The binder covered a largely helical face of its target, a bacterial transcription elongation factor GreA/GreB C-terminal domain-containing protein. Alanines and leucines lined the middle of that face, with charged residues to one side and a group of loops beyond them.

Target sequence: MCKAQLLQRWRTHLESKRDALLNEQAAARSATRVDGGHRPENRGERAAVTSQGYLAEALASRTDDLDAAIQQLDAVGAGPRERVSLGALVVVEDENGRESRFLLLPGGDASHLDSARGPVRVLSPSSPIAAALMGLDELESAEFIRGDHLVEWTIQEVL

The starting design, a 65-residue minibinder with two helices: QEEEEEEQEEKFLKLLKELLRAEFIFQNFKKNVLKGPPTPSSITNLIISYKLFIETYKEFIYYYQ

Computed backbone of the complex, before any changes:
């Protein structure tokens, strides 16, 4: 398992998401221009025109967030970590012996990175899981409410 | 510790606002398509707004799994 490869794959993932949003922005702008000369005549048409602006703004805001995450990622080193921190690859075990693997990086989402030891979930540092684990060493534990369950995780490895 | 709790609360509120905004945008485009004959522009806006709503929903759920 090479952490530097995981970081590069994550960067590629974020860049792909940004490119998709840029394409959606371009499509939304073209759709607006096709209808842009028409003056809205009713409440439904006025709501649609207003929503075109909101859509463009939301897509741009999401693109800006991804650009910021990519910039932050460029500053993250692949070097080993002793404590759970930004750039750490963390292996935890729950009370039932089930392992989970986390990599703390900017821009975490629902996707996983594949690794030889199994899937790695990327967590933003601000996420509740990352916040609960932050600063812990090997063999330390944290409790975390997940849905309506209390989960206790013990740090098995910090890389 | 108090700073981490405040940061999590701010992130939650931000994600919730984004989700509600995305839903509002989608619903408005849906209403527009349903009122008249669909056009390529109205379908494009509906699809993009639906994608935005779905991705925002996934992000909200992911944050709390």
């Amino acid at each position: 398992m090479c952490k530097a490869q995981l970081l590069q794959r994550w960067r590629t993932h974020l860049e792909s998401k940004r490119d998709a949003l840029l394409n959606e922005q371009a499509a939304a702008r073209s759709a607006t221009r096709v209808d842009g000369g028409h003056r809205p005549e009713n409440r439904g048409e006025r709501a649609a025109v207003t929503s075109q602006g909101y859509l463009a703004e939301a897509l741009a805001s999401r693109t800006d967030d991804l650009d910021a995450a990519i910039q932050q990622l460029d500053a993250v080193g692949a070097g080993p970590r002793e404590r759970v921190s930004l750039g750490a690859l963390v292996v935890v075990e729950d009370e039932n012996g089930r392992e989970s693997r986390f990599l703390l990086l900017p821009g975490g989402d629902a996707s996983h990175l594949d690794s030889a030891r199994g899937p790695v979930r990327v967590l933003s540092p601000s996420s509740p899981i990352a916040a609960a684990l932050m600063g812990l060493d090997e063999l330390e534990s944290a409790e975390f409410i997940r849905g309506d369950h209390l989960v206790e995780w013990t740090i098995q490895e910090v890389l | 510790q108090e700073e981490e709790e405040e940061e999590q609360e701010e992130k939650f509120l931000k994600l919730l606002k984004e989700l509600l905004r995305a839903e509002f945008i989608f619903q408005n485009f849906k209403k527009n398509v349903l009122k008249g004959p669909p056009t390529p522009s109205s379908i494009t806006n509906l699809i993009i707004s639906y994608k935005l709503f779905i991705e925002t929903y996934k992000e909200f759920i992911y944050y709390y799994q």

Nothing here was measured at the bench; all structures and binding effects were computed. Every substitution was made in the binder, on the running best.

The first mutant combined p.Glu7Ala and p.Leu52Lys. Glu7 in helix 1 had only grazed target Ser126, while Leu52 in helix 2 had rested against target Arg62. The pair severely compromised predicted affinity. No reliable binding pose emerged, possibly because lysine put a positive charge beside the arginine.

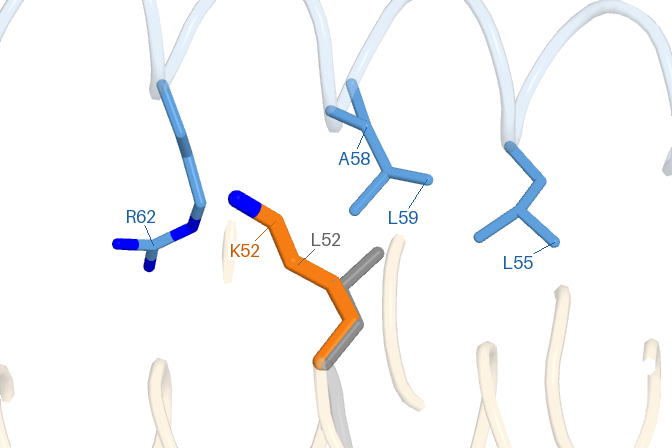
p.Leu52Lys overlaid on the earlier pose, with the old side chain gray, the new one orange, and target Leu55, Ala58, Leu59 and Arg62 blue. Throughout, dashed lines are the polar contacts of just the one model drawn; the text follows the consensus of the predictions, so the two can differ.

Next, p.Asn32Arg and p.Thr56Lys replaced a helix 1 contact with target Ala48 and a helix 2 hydrogen bond to target Arg62. The model estimated that binding fell sharply, and it could not place the binder with confidence. Crowding near the alanine or repulsion from the target's arginine could have been responsible.

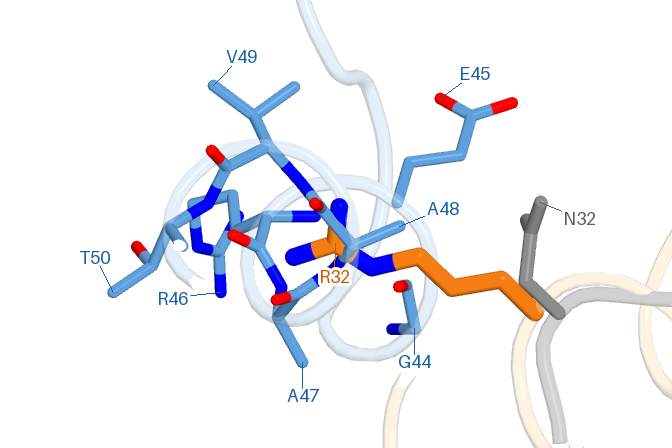
p.Asn32Arg overlaid on the earlier pose, beside target Gly44 through Thr50.

With p.Leu52Phe and p.Glu55Leu, the changes fell on helix 2 residues that had respectively packed against and brushed target Arg62. The modelled interface was less stable. Phenylalanine added target Ala58, while leucine made only marginal contact. Losing an acid near the arginine may have outweighed the extra packing.

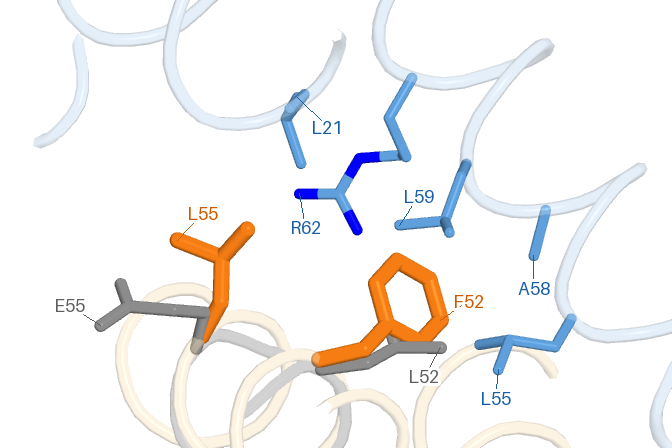
p.Leu52Phe and p.Glu55Leu near target Leu21, Ala58 and Arg62.

Another mutant paired p.Phe29Ser with p.Ser49Leu. Phe29 in helix 1 had covered target Ser51, Gln52 and Leu55, and Ser49 in helix 2 had just reached that leucine. Predicted binding was far looser than for the running best. Ser29 kept only a trace of contact, while Leu49 met target Tyr54 and Leu55, and binder Phe24 and Ile25 lost packing there. Both the missing ring and the added bulk may have disturbed this patch.

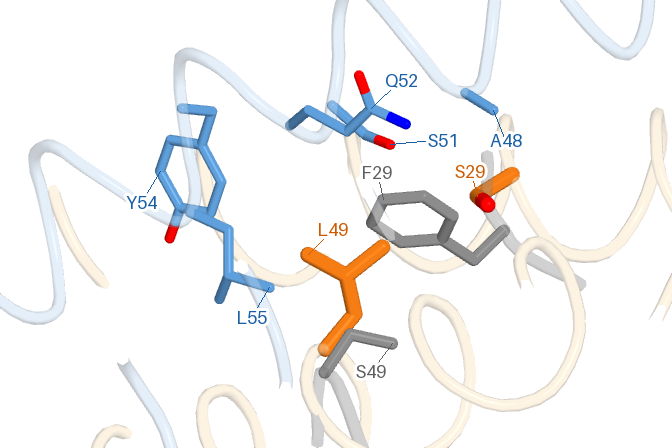
p.Phe29Ser and p.Ser49Leu with target Ser51, Gln52, Tyr54 and Leu55.

Then came p.Ile48Tyr and p.Tyr62Val in helix 2. Ile48 had nestled among target Glu24, Ala27, Ala28, Leu55 and Leu59. Tyr62 had lain on the target's Gly108 to Ala110 loop, hydrogen bonding to the backbone of target Asp109 and Val122. Carrying both, the binder was expected to attach much less firmly, and its position was unresolved. Tyrosine was plausibly too large for the pocket, and valine too short for the loop.

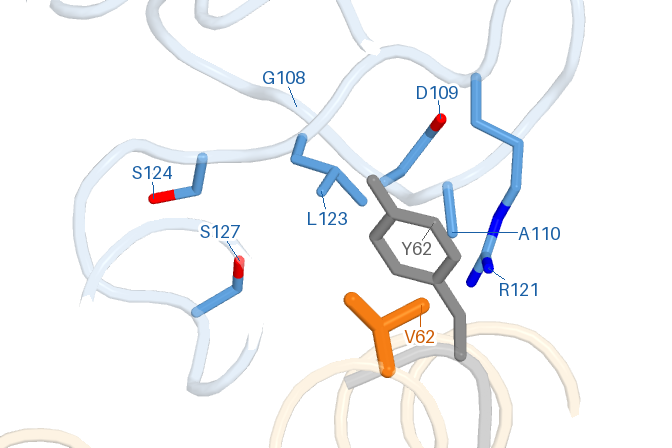
p.Tyr62Val with target Gly108, Asp109, Ala110 and Arg121.

The substitutions p.Phe29Tyr and p.Asn45Lys altered the ring over target Leu55 and a helix 2 asparagine that had skimmed target Ala28, Ala31, Gln52 and Leu55. Predicted binding moved in neither direction. Tyr29 retained similar packing, and Lys45 hydrogen bonded to target Thr32 and Gln52 and formed a salt bridge with target Asp35. The cost of stripping water from these groups may have cancelled the gain.

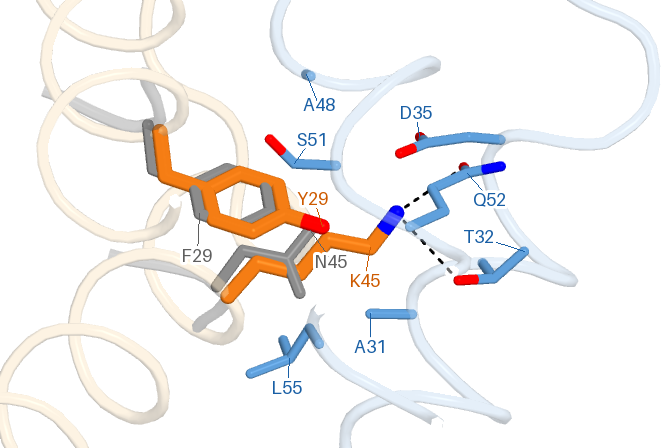
p.Phe29Tyr and p.Asn45Lys with target Thr32, Asp35, Gln52 and Leu55.

Toward the end of helix 2, p.Glu59Lys and p.Tyr63Phe changed a salt bridge partner of target Arg62 and a ring that had lain along target Ser126 to Pro128, bonding to the Ser126 backbone. Together they compromised predicted affinity. Lys59 now faced a like charge, and Phe63, lacking the hydroxyl, held only target Pro128. Either change could account for the decline.

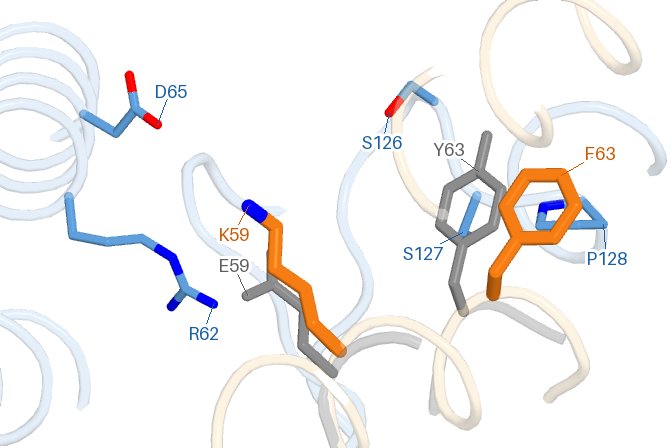
p.Tyr63Phe and p.Glu59Lys with target Arg62, Asp65 and Ser126 to Pro128.

In helix 1, p.Glu18Ala removed an acid close to target Asp65, and p.Lys35Gln replaced a lysine at the fringe of target Asn42 and Gly44. The model estimated essentially unchanged binding. The like-charge pairing disappeared and Gln35 bonded to the backbone of target Gly44, suggesting that these peripheral interactions mattered little.

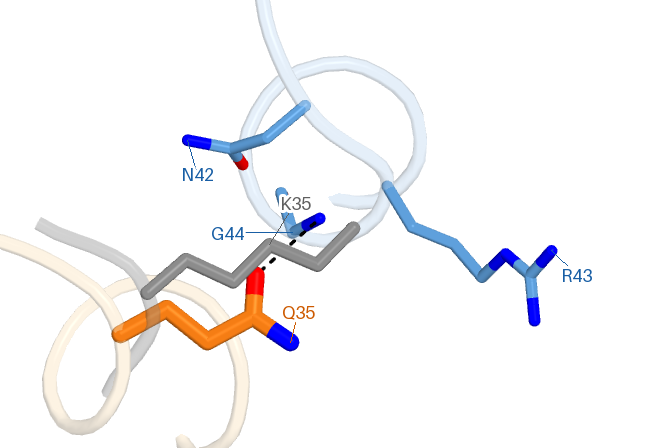
p.Lys35Gln beside target Asn42, Arg43 and Gly44.

The pair p.Glu7His and p.Ile48Val revisited the glancing contact with target Ser126 and the pocket around target Ala27 and Leu59. The computed interface was about as stable as before. His7 found no lasting partner, and Val48 kept target Glu24, Leu55 and Leu59 while releasing the alanines. The pocket apparently tolerated a smaller branched hydrophobe.

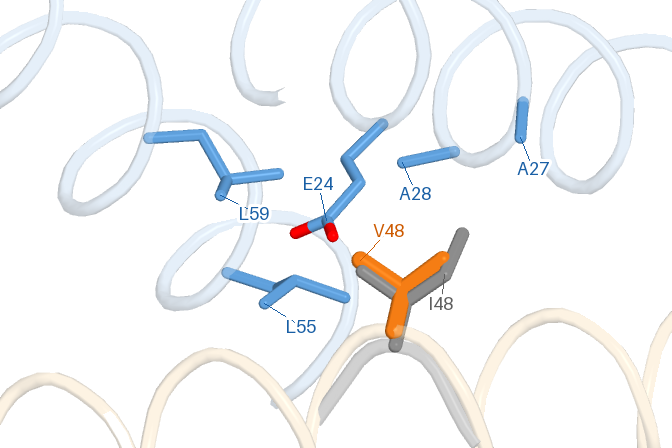
p.Ile48Val among target Glu24, Ala27, Ala28, Leu55 and Leu59.

Before p.Ile25Leu and p.Tyr63His, Ile25 in helix 1 had pressed against target Tyr54 and Leu55, and Tyr63 against the target's Ser126 loop. This mutant was predicted to bind more loosely than the running best. Leu25 traded target Leu55 for Ser51, and His63 retained only target Ser127. The weakened loop contact echoed p.Tyr63Phe, though neither substitution was tested alone.

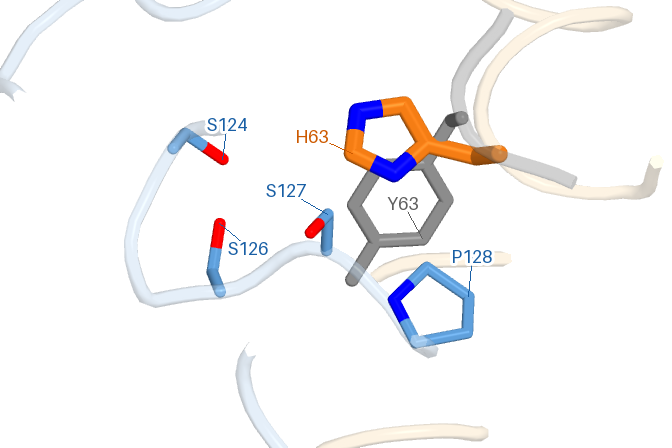
p.Tyr63His with target Ser124, Ser126, Ser127 and Pro128.

Next, p.Gln8Trp and p.Ser49Gln enlarged a helix 1 residue that had brushed target Ser126, Pro128 and Ala131, and the serine near target Leu55. With both, the binder was expected to hold far less firmly. Trp8 met target Pro128 and Gln49 met target Leu55, but the binder shifted, separating its Arg21 from target Glu57 and its Phe24 from target Tyr54. As with p.Ser49Leu, there may have been too little room.

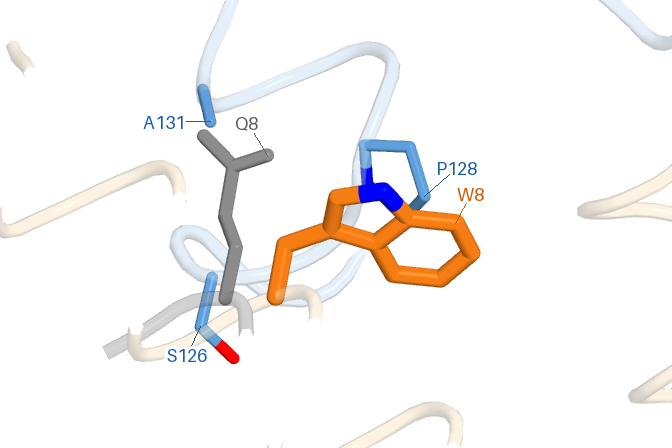
p.Gln8Trp near target Ser126, Pro128 and Ala131.

The substitutions p.Asn28Ala and p.Ile48Lys replaced a helix 1 hydrogen bond to target Ser51 and the isoleucine in the pocket. They badly compromised predicted affinity, leaving no dependable pose. Burying a charge against the target's alanines and leucines seemed the likelier cause.

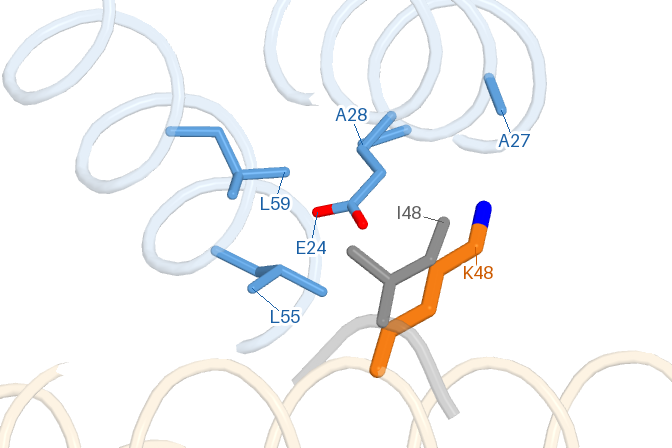
p.Ile48Lys with target Glu24, Ala27, Ala28, Leu55 and Leu59.

In the mutant with p.Lys11Gln and p.Glu59Asp, the original helix 1 lysine had grazed target Ser126, and the glutamate had paired with target Arg62. The model estimated improved binding, and this became the running best. Gln11 remained marginal and Asp59 kept the salt bridge, while binder Arg21 lost its bridge to target Glu57. These contacts did not explain the gain.

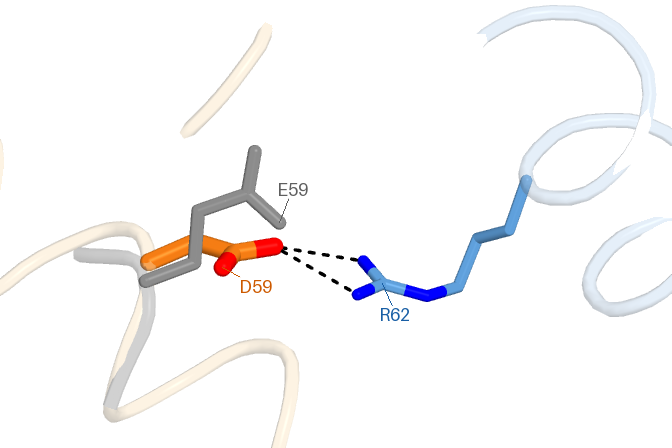
p.Glu59Asp beside target Arg62.

On that background came p.Ser41Val and p.Asp59Met. Ser41, early in helix 2, had hydrogen bonded to the target's Asp35 and Ala31 backbone, while Asp59 had held target Arg62. The predicted interface was less stable. Val41 kept only its packing on target Ala31, and Met59 hardly reached the arginine. The lost polar bonds probably mattered, despite others forming elsewhere.

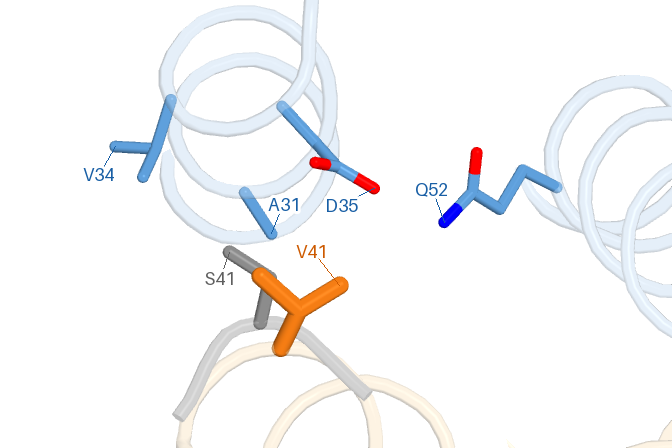
p.Ser41Val with target Ala31, Val34, Asp35 and Gln52.

With p.Asn28Glu and p.Asn45Phe, both old residues had been loosely engaged: Asn28 by then only brushed target Ser51, and Asn45 hovered over the patch around target Ala31. Predicted binding was tighter, making this the running best. Glu28 stayed peripheral, whereas Phe45 settled onto target Ala28, Ala31, Thr32 and Gln52. A ring covering those small side chains was a plausible source of the gain, although its effect was not isolated.

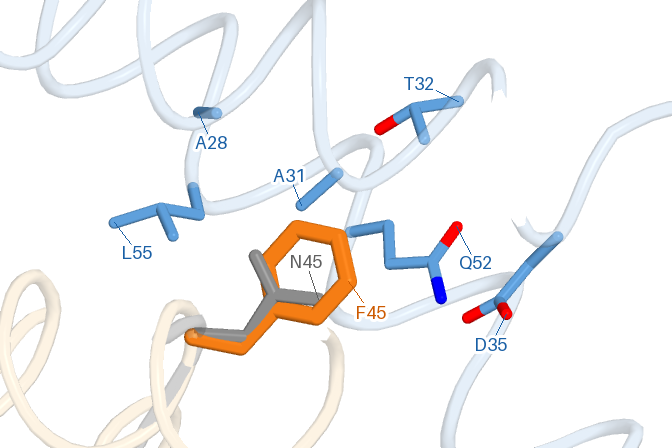
p.Asn45Phe with target Ala28, Ala31, Thr32 and Gln52.

The pair p.Phe29Leu and p.Leu52Phe changed the ring over target Ser51, Gln52 and Leu55 and the leucine against target Arg62. Predicted binding was on par with the running best. Leu29 contacted target Ala48 and Ser51, and Phe52 spread over target Ala58, Leu59 and Arg62. That packing may have offset the salt bridges lost by binder Lys14 and Asp59.

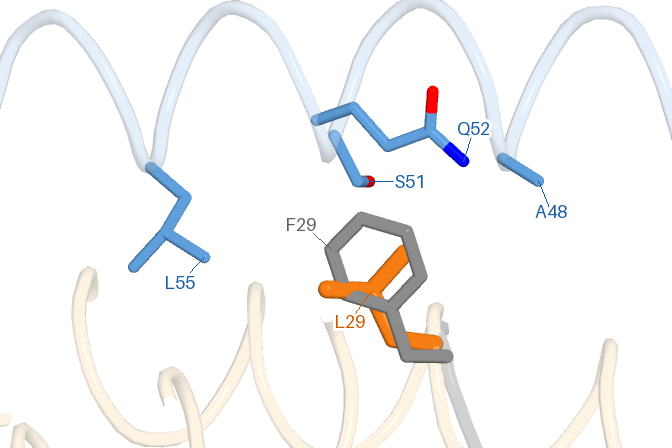
p.Phe29Leu with target Ala48, Ser51, Gln52 and Leu55.

The best design overall carried p.Lys11Gln, p.Asn28Glu, p.Asn45Phe and p.Glu59Asp, and was predicted to bind far better than the start.

Final sequence: QEEEEEEQEEQFLKLLKELLRAEFIFQEFKKNVLKGPPTPSSITFLIISYKLFIETYKDFIYYYQ

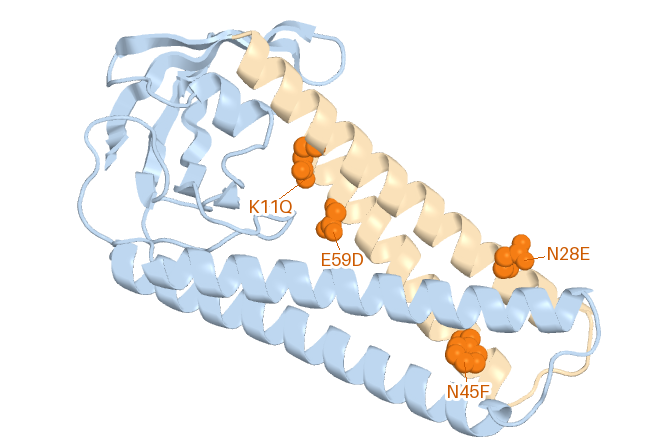
The final complex, with the target pale blue, the binder pale orange and the substituted side chains as orange spheres.

Since substitutions always came in pairs, preferences at single positions remained inferences. The predictions favored a hydrophobic center on the binder: isoleucine or valine at 48, phenylalanine at 45 over the target's alanines, isoleucine at 25, and a ring or leucine at 29. They also favored an acid at binder position 59 and a nonpolar residue at 52 facing target Arg62, a hydrogen-bonding serine at 41, and tyrosines at 62 and 63 against the target's loops. They disfavored lysine near target Arg62, charge or a large ring at binder position 48, added bulk at 49, and a small polar residue at 29.